Q: What is the target?

A: It is the sulfur reduction protein DsrE, from Pseudomonadota.

Q: Where is the binding site, and what are the starting sequences?

Target: MQRFILAFLFLSLGCLFTNAQAEKLNDTAALSGLHDAKAVFLVNMRNPAAVDHLVRVIGLTRKQLLQQKVTPHFIVVFIGPDVAFLTKDRRGIPYTEERDIAGIQGEILKLSHKGIQFQACGVALHGMDVSPSMLIPSVTPVESGFISTIAYQEKGYALVPVY

Starting 79-residue minibinder: SQLDFLRSKIDEFFDKYYGQVDDEFPTEDGALSAFNMFQGRIADVITEMTDKSLLDEAFELWEQAEEDFAEALQEKLNN

A model of the two together, with the target as the first chain:
């Protein structure tokens, strides 16, 4: 995962470097006739490095859809121990976790500004003994992450489970 | 201005975290750590901005800063 954040940049350059003859990858078959992509990501993870990676891949997916003329409508719902990485107080945590949490929260702020909605399940917050008021501003506490995922699917959002 | 403050903090964070990555024996783990901390510190400054009319420009500055920082880290890793 750590190599993967820099590997996004290296992968772009590496594809150009290592694949001078290679065909450019595309998603035209899947995206044919699609103008909007609505998705609710249901996230249940324990590893902060994995959450950091996931948020960046969600951002990359949004960018790739836009580049291929499809408008993304993304909701990200955190329902696991991952809600503990979304709090303002980062004091006293190990350095390796601090860097992962810094990356998670920075990327969430950027993506929230670009229109992705981030939610934290109140049940998960309670289970982790986290007050909703402790959440970073870019994350909205909701009573139930499952209600969110049900409601968005009823509104035509595709479910993307991530665990 | 708050944008000038942000530019100053971006320069400060760039120097700090780029300098933490070893010049002679850089590692991908060290570069990842530097990038994430750089990103997180800028996010903290932007979160505290009170003039919301400046946020679009702040995010543009941030995006450019991350691109520049990532390029610098990649050059160091390719030494």
């Amino acid at each position: 995962m750590q190599r993967f954040i820099l590997a996004f940049l290296f992968l772009s350059l590496g594809c150009l470097f290592t694949n001078a003859q290679a065909e450019k990858l595309n998603d035209t078959a899947a995206l044919s006739g699609l103008h909007d992509a609505k998705a609710v990501f249901l996230v249940n993870m324990r590893n902060p490095a994995a959450v950091d990676h996931l948020v960046r891949v969600i951002g990359l997916t949004r960018k790739q859809l836009l580049q291929q003329k499809v408008t993304p409508h993304f909701i990200v719902v955190f329902i696991g121990p991952d809600v503990a990485f979304l709090t303002k107080d980062r004091r006293g945590i190990p350095y390796t976790e601090e860097r992962d949490i810094a990356g998670i929260q920075g990327e969430i702020l950027k993506l929230s500004h670009k229109g992705i909605q981030f939610q934290a399940c109140g049940v998960a917050l309670h289970g982790m003994d986290v007050s909703p008021s402790m959440l970073i501003p870019s994350v909205t506490p909701v009573e139930s992450g499952f209600i969110s995922t049900i409601a968005y699917q009823e509104k035509g959002y595709a479910l993307v489970p991530v665990y | 201005s708050q944008l000038d403050f942000l530019r100053s903090k971006i320069d400060e964070f760039f120097d700090k975290y780029y300098g933490q990555v070893d010049d002679e024996f850089p590692t991908e783990d060290g570069a990842l750590s530097a990038f994430n901390m750089f990103q997180g510190r800028i996010a903290d400054v932007i979160t505290e901005m009170t003039d919301k009319s400046l946020l679009d420009e702040a995010f543009e500055l941030w995006e450019q800063a991350e691109e520049d920082f990532a390029e610098a880290l990649q050059e160091k890793l390719n030494n």

A: The site is mostly helical. It includes the target's Asp52, Arg56 and a stretch from Glu98 to Lys114, with Arg90 and Pro137 in loops. The binder meets it with helices 2 and 3. All structures and outcomes here are computed, with nothing measured in a lab.

Q: What does the edit S33P do in helix 2?

A: Predicted affinity is lower. The binder's Ser33 hydrogen-bonds to the target's Tyr95. Proline still rests against the target's Arg99, but has no hydroxyl and may strain the helix. The binder's Gln20 picks up Tyr95, while its Asp29 loses a salt bridge to Arg99.

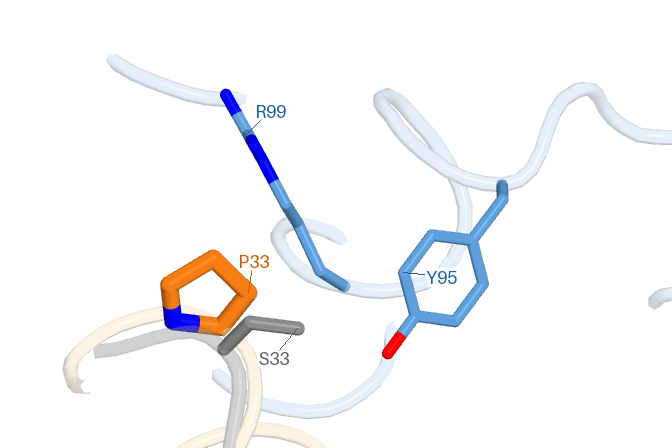
S33P beside Tyr95 and Arg99, with the old side chain gray, the new one orange and target residues blue. In every panel, a dashed line is a polar contact in that particular model; some don't hold up in repeat predictions, and the text doesn't count them.

Q: What about Q39N in helix 2 with F59Y in helix 3?

A: This candidate is predicted to bind more weakly. Gln39 hydrogen-bonds to the target's Arg56 and Glu107, which the shorter asparagine apparently cannot reach. Tyr59 keeps phenylalanine's contacts with the target's Leu109 and His113 but loses Lys110, and the binder repositions. Either edit could be responsible.

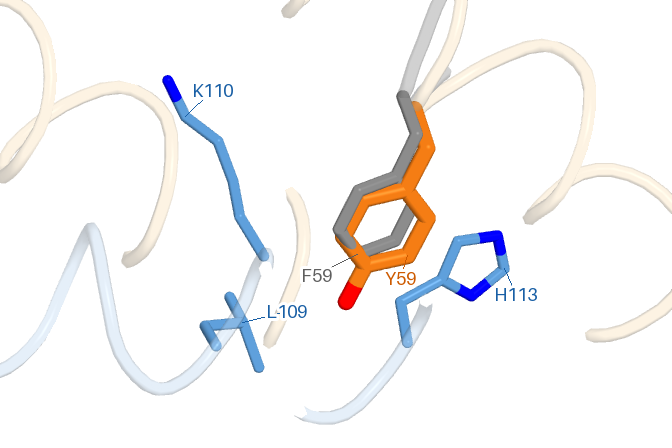
F59Y with the target's Leu109, Lys110 and His113.

Q: And Q39L with D56L, also in helices 2 and 3?

A: Predicted affinity is far lower. Leu39 lies against the target's Gly106 and Glu107 but cannot hydrogen-bond through its side chain. Leu56 only grazes the target's His113, to which the binder's Asp56 hydrogen-bonds. Losing polar partners probably hurts, though the cost cannot be divided between the edits.

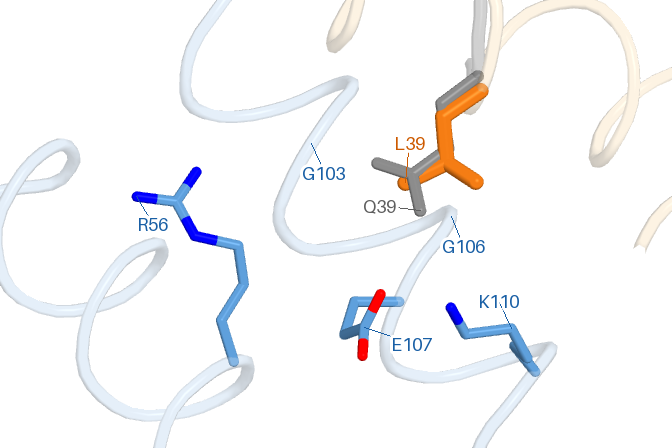
Q39L with the target's Arg56, Gly106 and Glu107.

Q: How does N36V fare in helix 2?

A: It is computed to be strongly unfavorable. Asn36 hydrogen-bonds to the target's Asp52 and Arg99 backbone, and nestles against Gly103. Valine retains only nonpolar contact with Arg99. The binder moves, and its Met37, Gln39 and Glu66 lose contacts, suggesting that the amide anchors the arrangement.

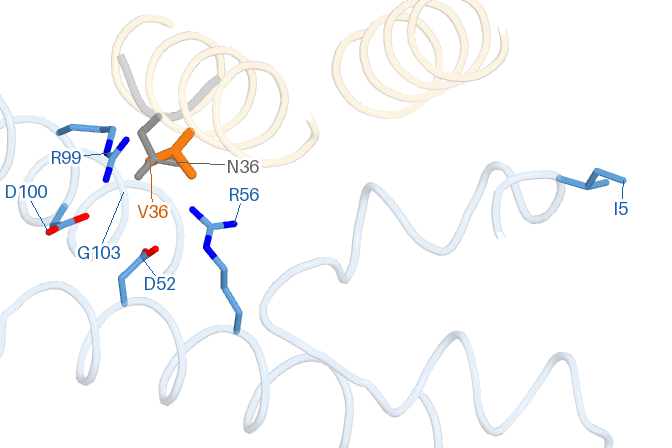
N36V with the target's Asp52, Arg99 and Gly103.

Q: What happens with the neighboring edits L32S and S33D?

A: Predicted affinity is essentially unchanged. Ser32 gives up leucine's faint contact with the target's Arg99. Asp33 trades the hydrogen bond to Tyr95 for a salt bridge to Arg99, but the binder's Asp29 loses its own, so the charge pairing merely moves.

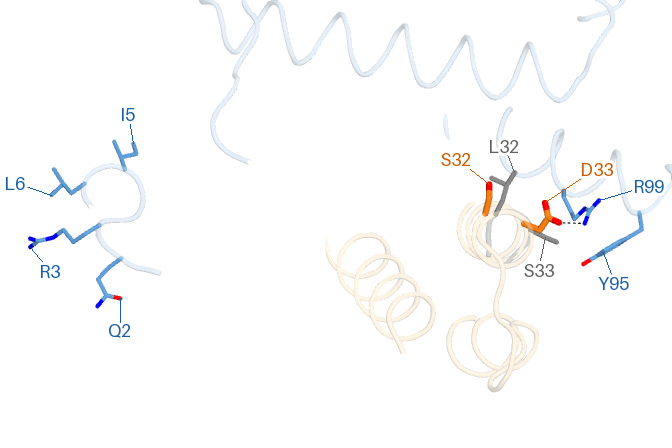
L32S and S33D with the target's Tyr95 and Arg99.

Q: What does N36W give?

A: The candidate is much less likely to bind, by the model. No reliable bound arrangement emerges, so its contacts cannot be read. Tryptophan's large ring plausibly does not fit where asparagine sits against the target's Arg99 and Gly103.

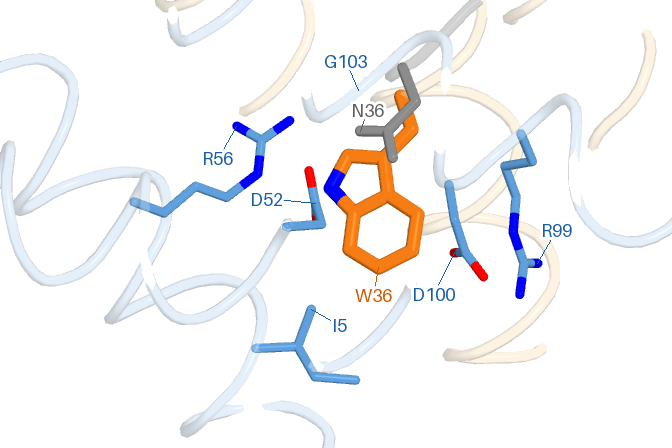
N36W with the target's Asp52, Arg99 and Gly103.

Q: And S33D on its own?

A: It is predicted to bind more weakly. Aspartate again pairs with the target's Arg99 and forfeits Tyr95, and the binder's Met37 loses contact with the target's Glu98. Comparison with the earlier pair suggests that L32S offsets a cost, though the contacts do not establish how.

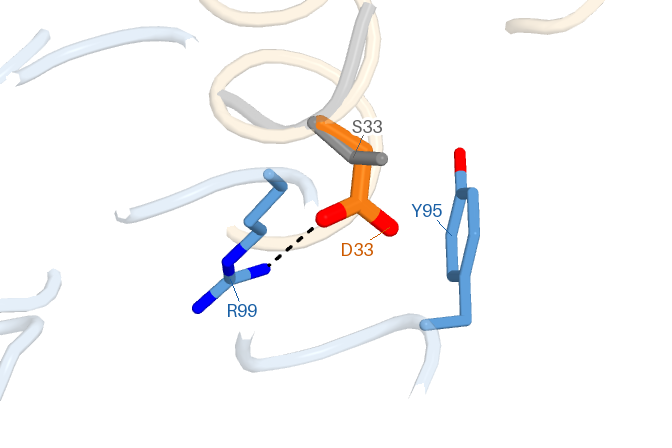
S33D with the target's Tyr95 and Arg99.

Q: How about E28D and G40K in helix 2?

A: Together they are computed to be very unfavorable. Position 28 makes no lasting contact either way. Gly40 just brushes the target's Ala102, whereas lysine presses against it and brings positive charge near Arg90. The binder's Asp44 loses its salt bridge to Arg90, and Met37 and Glu66 lose contacts too. Crowding and repulsion are plausible causes, but G40K is not isolated.

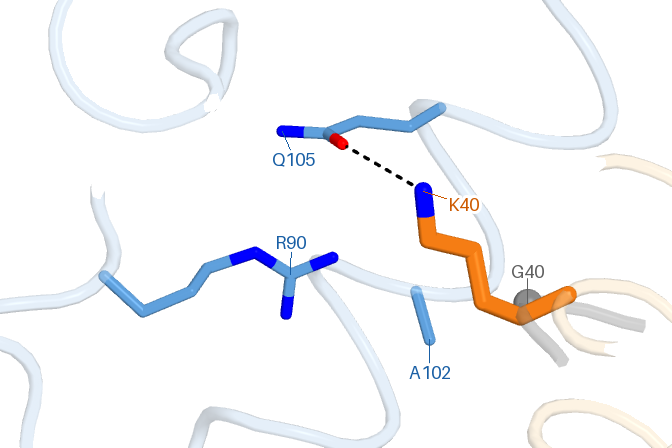
G40K with the target's Arg90, Ala102 and Gln105.

Q: What does L73K do in helix 3?

A: Predicted affinity is lower. Neither side chain holds onto the target, and the binder's Arg41 even gains a salt bridge to the target's Glu98. The contacts do not explain this result.

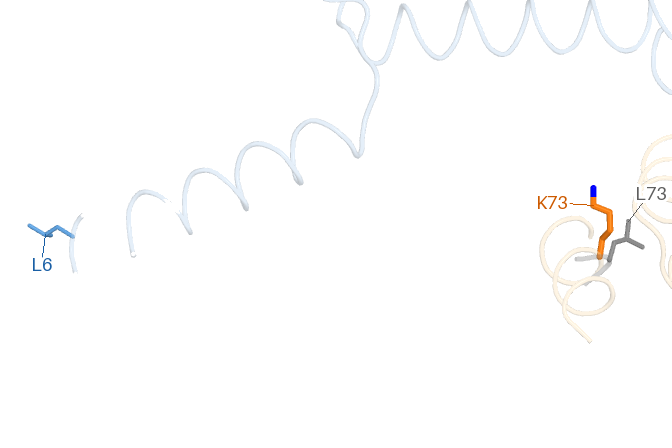
L73K with the target's Leu6.

Q: And N36R with L55V, in helices 2 and 3?

A: The pair is predicted to bind more weakly. Arg36 forms salt bridges to the target's Asp52 and Asp100, but sits near the positive Arg56 and Arg99 and loses asparagine's backbone hydrogen bond. Position 55 skims the target's His113 either way. Valine's share is unknown, but all the replacements at 36 fit a preference for a small, neutral amide.

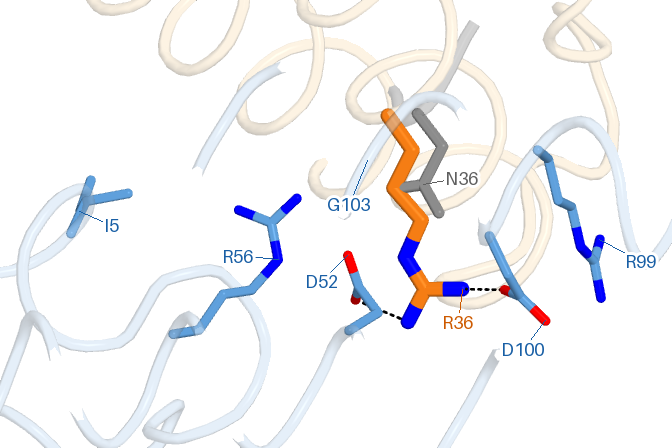
N36R with the target's Asp52, Arg56, Arg99 and Asp100.

Q: What comes of W62F in helix 3?

A: Predicted affinity is higher, and this candidate becomes the current lead. Tryptophan touches the target's Gly106, Leu109 and Lys110; phenylalanine keeps only Lys110, while the binder's Gln39 gains packing against the target's Glu107. The smaller ring may let its neighbors settle better, even though the binder's Glu66 now lies near the similarly charged Glu107.

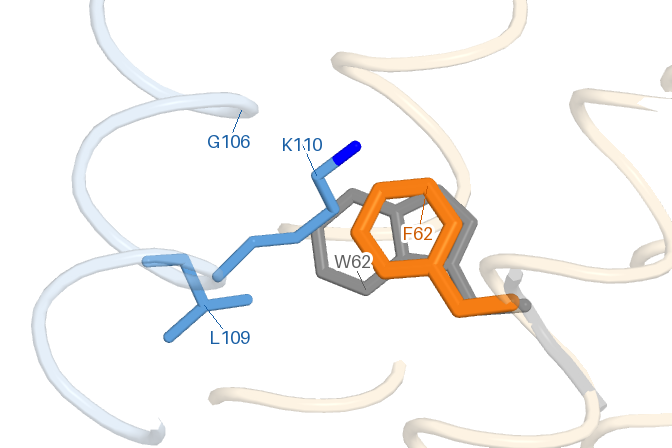
W62F with the target's Gly106, Leu109 and Lys110.

Q: What does F35E do in helix 2 of that lead?

A: Predicted affinity stays about level, so the edit is not kept. Phe35 only brushes the target's Arg56, and glutamate finds no lasting partner. The binder's Gln39 loses its packing against Glu107, with little apparent cost.

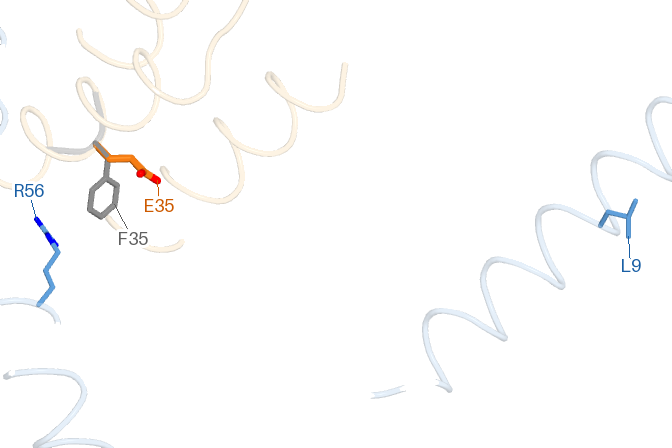
F35E with the target's Leu9 and Arg56.

Q: And E67D in helix 3?

A: It is computed to be roughly neutral, and the current lead stands. The charge is preserved, and neither side chain engages the target consistently.

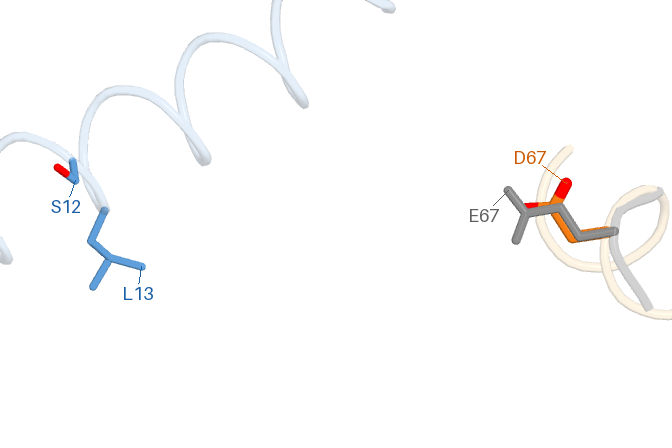
E67D with the target's Ser12 and Leu13.

Q: What about E66A with L77E, both in helix 3?

A: This candidate is predicted to bind far more weakly. Glu66 lies along the target's Lys110 and forms a salt bridge with it; alanine hardly reaches it. The binder's Gln39 switches a hydrogen bond from the target's Arg56 to Lys110 and loses its packing. Position 77 has no regular contact, so E66A is the likelier cause, although L77E could affect the fold.

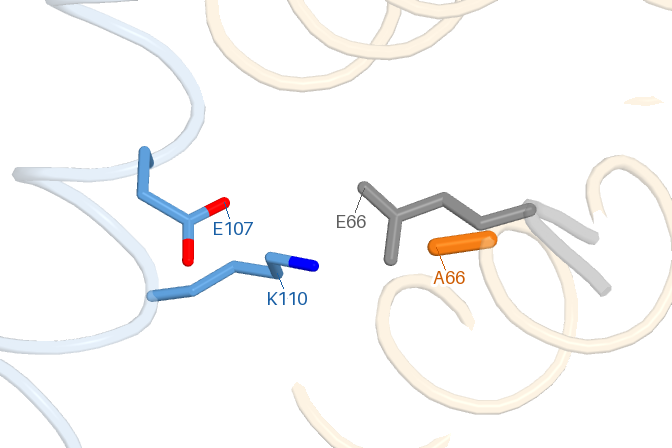
E66A with the target's Glu107 and Lys110.

Q: How do F69L in helix 3 and N79Q at the binder's end fare?

A: They are computed to be favorable, and both join W62F in the current lead. Neither position has a sustained target contact, and the binder's Ser33 and Gln39 actually lose some packing. The contacts leave the gain unexplained, and neither edit can be credited alone.

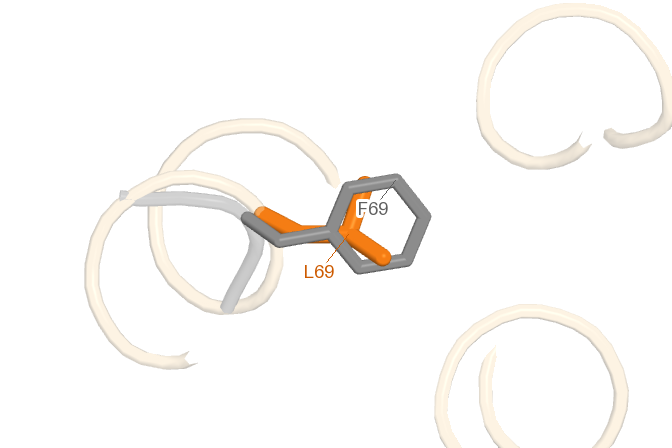
F69L, with no target residue close enough to be drawn.

Q: And Q39W in helix 2?

A: Predicted affinity is much lower. Tryptophan spreads across the target's Arg56, Gly106, Glu107 and Lys110, but glutamine's hydrogen bonds disappear. The binder's Phe62 and Glu66 lose their packing against Lys110, although Glu63 gains some. As with asparagine and leucine, the replacement seems unable to bridge Arg56 and Glu107 with hydrogen bonds.

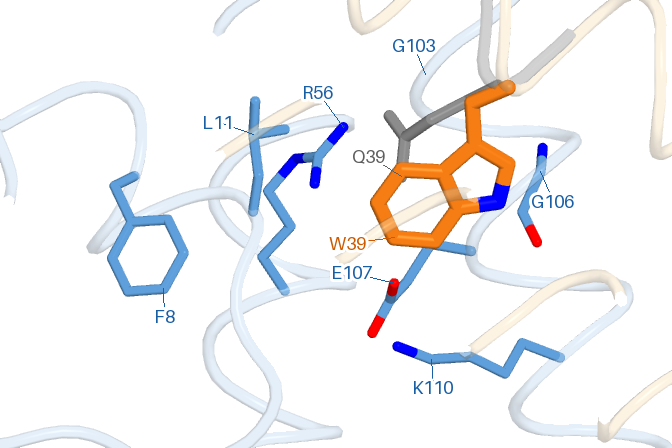
Q39W with the target's Arg56, Gly106, Glu107 and Lys110.

Q: Which design is best overall?

A: The one carrying W62F, F69L and N79Q. It is predicted to bind far more tightly than the start, with a confidently modelled interface.

Final sequence: SQLDFLRSKIDEFFDKYYGQVDDEFPTEDGALSAFNMFQGRIADVITEMTDKSLLDEAFELFEQAEEDLAEALQEKLNQ

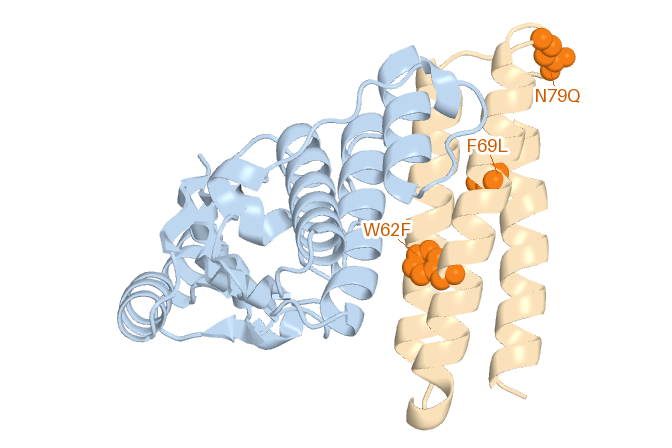
The final complex, with the target pale blue, the binder pale orange and side chains that differ from the start as orange spheres.

Q: What does this target want from a binder?

A: The predictions favor neutral amides on the binder's helix 2: Asn36 hydrogen-bonding to the Arg99 backbone and, in the final design, Arg56, and Gln39 bridging Arg56 and Glu107. Serine is preferred at 33. The binder's acidic Asp29, Asp44, Glu63 and Glu66 pair with the target's Arg99, Arg90, Lys110 or Lys114, and its Asp56 hydrogen-bonds to His113. The binder's Ala43, Ile46 and Phe59 supply nonpolar cover for the target's Leu109, and phenylalanine is favored over tryptophan at 62, against Lys110.

The predictions argue against proline at 33 and bulky or nonpolar replacements at 36 and 39. Less certainly, since these edits come in pairs, they discourage positive charge at 36 or 40 and removing the acids at 56 or 66. Extra contacts alone do not ensure higher predicted affinity.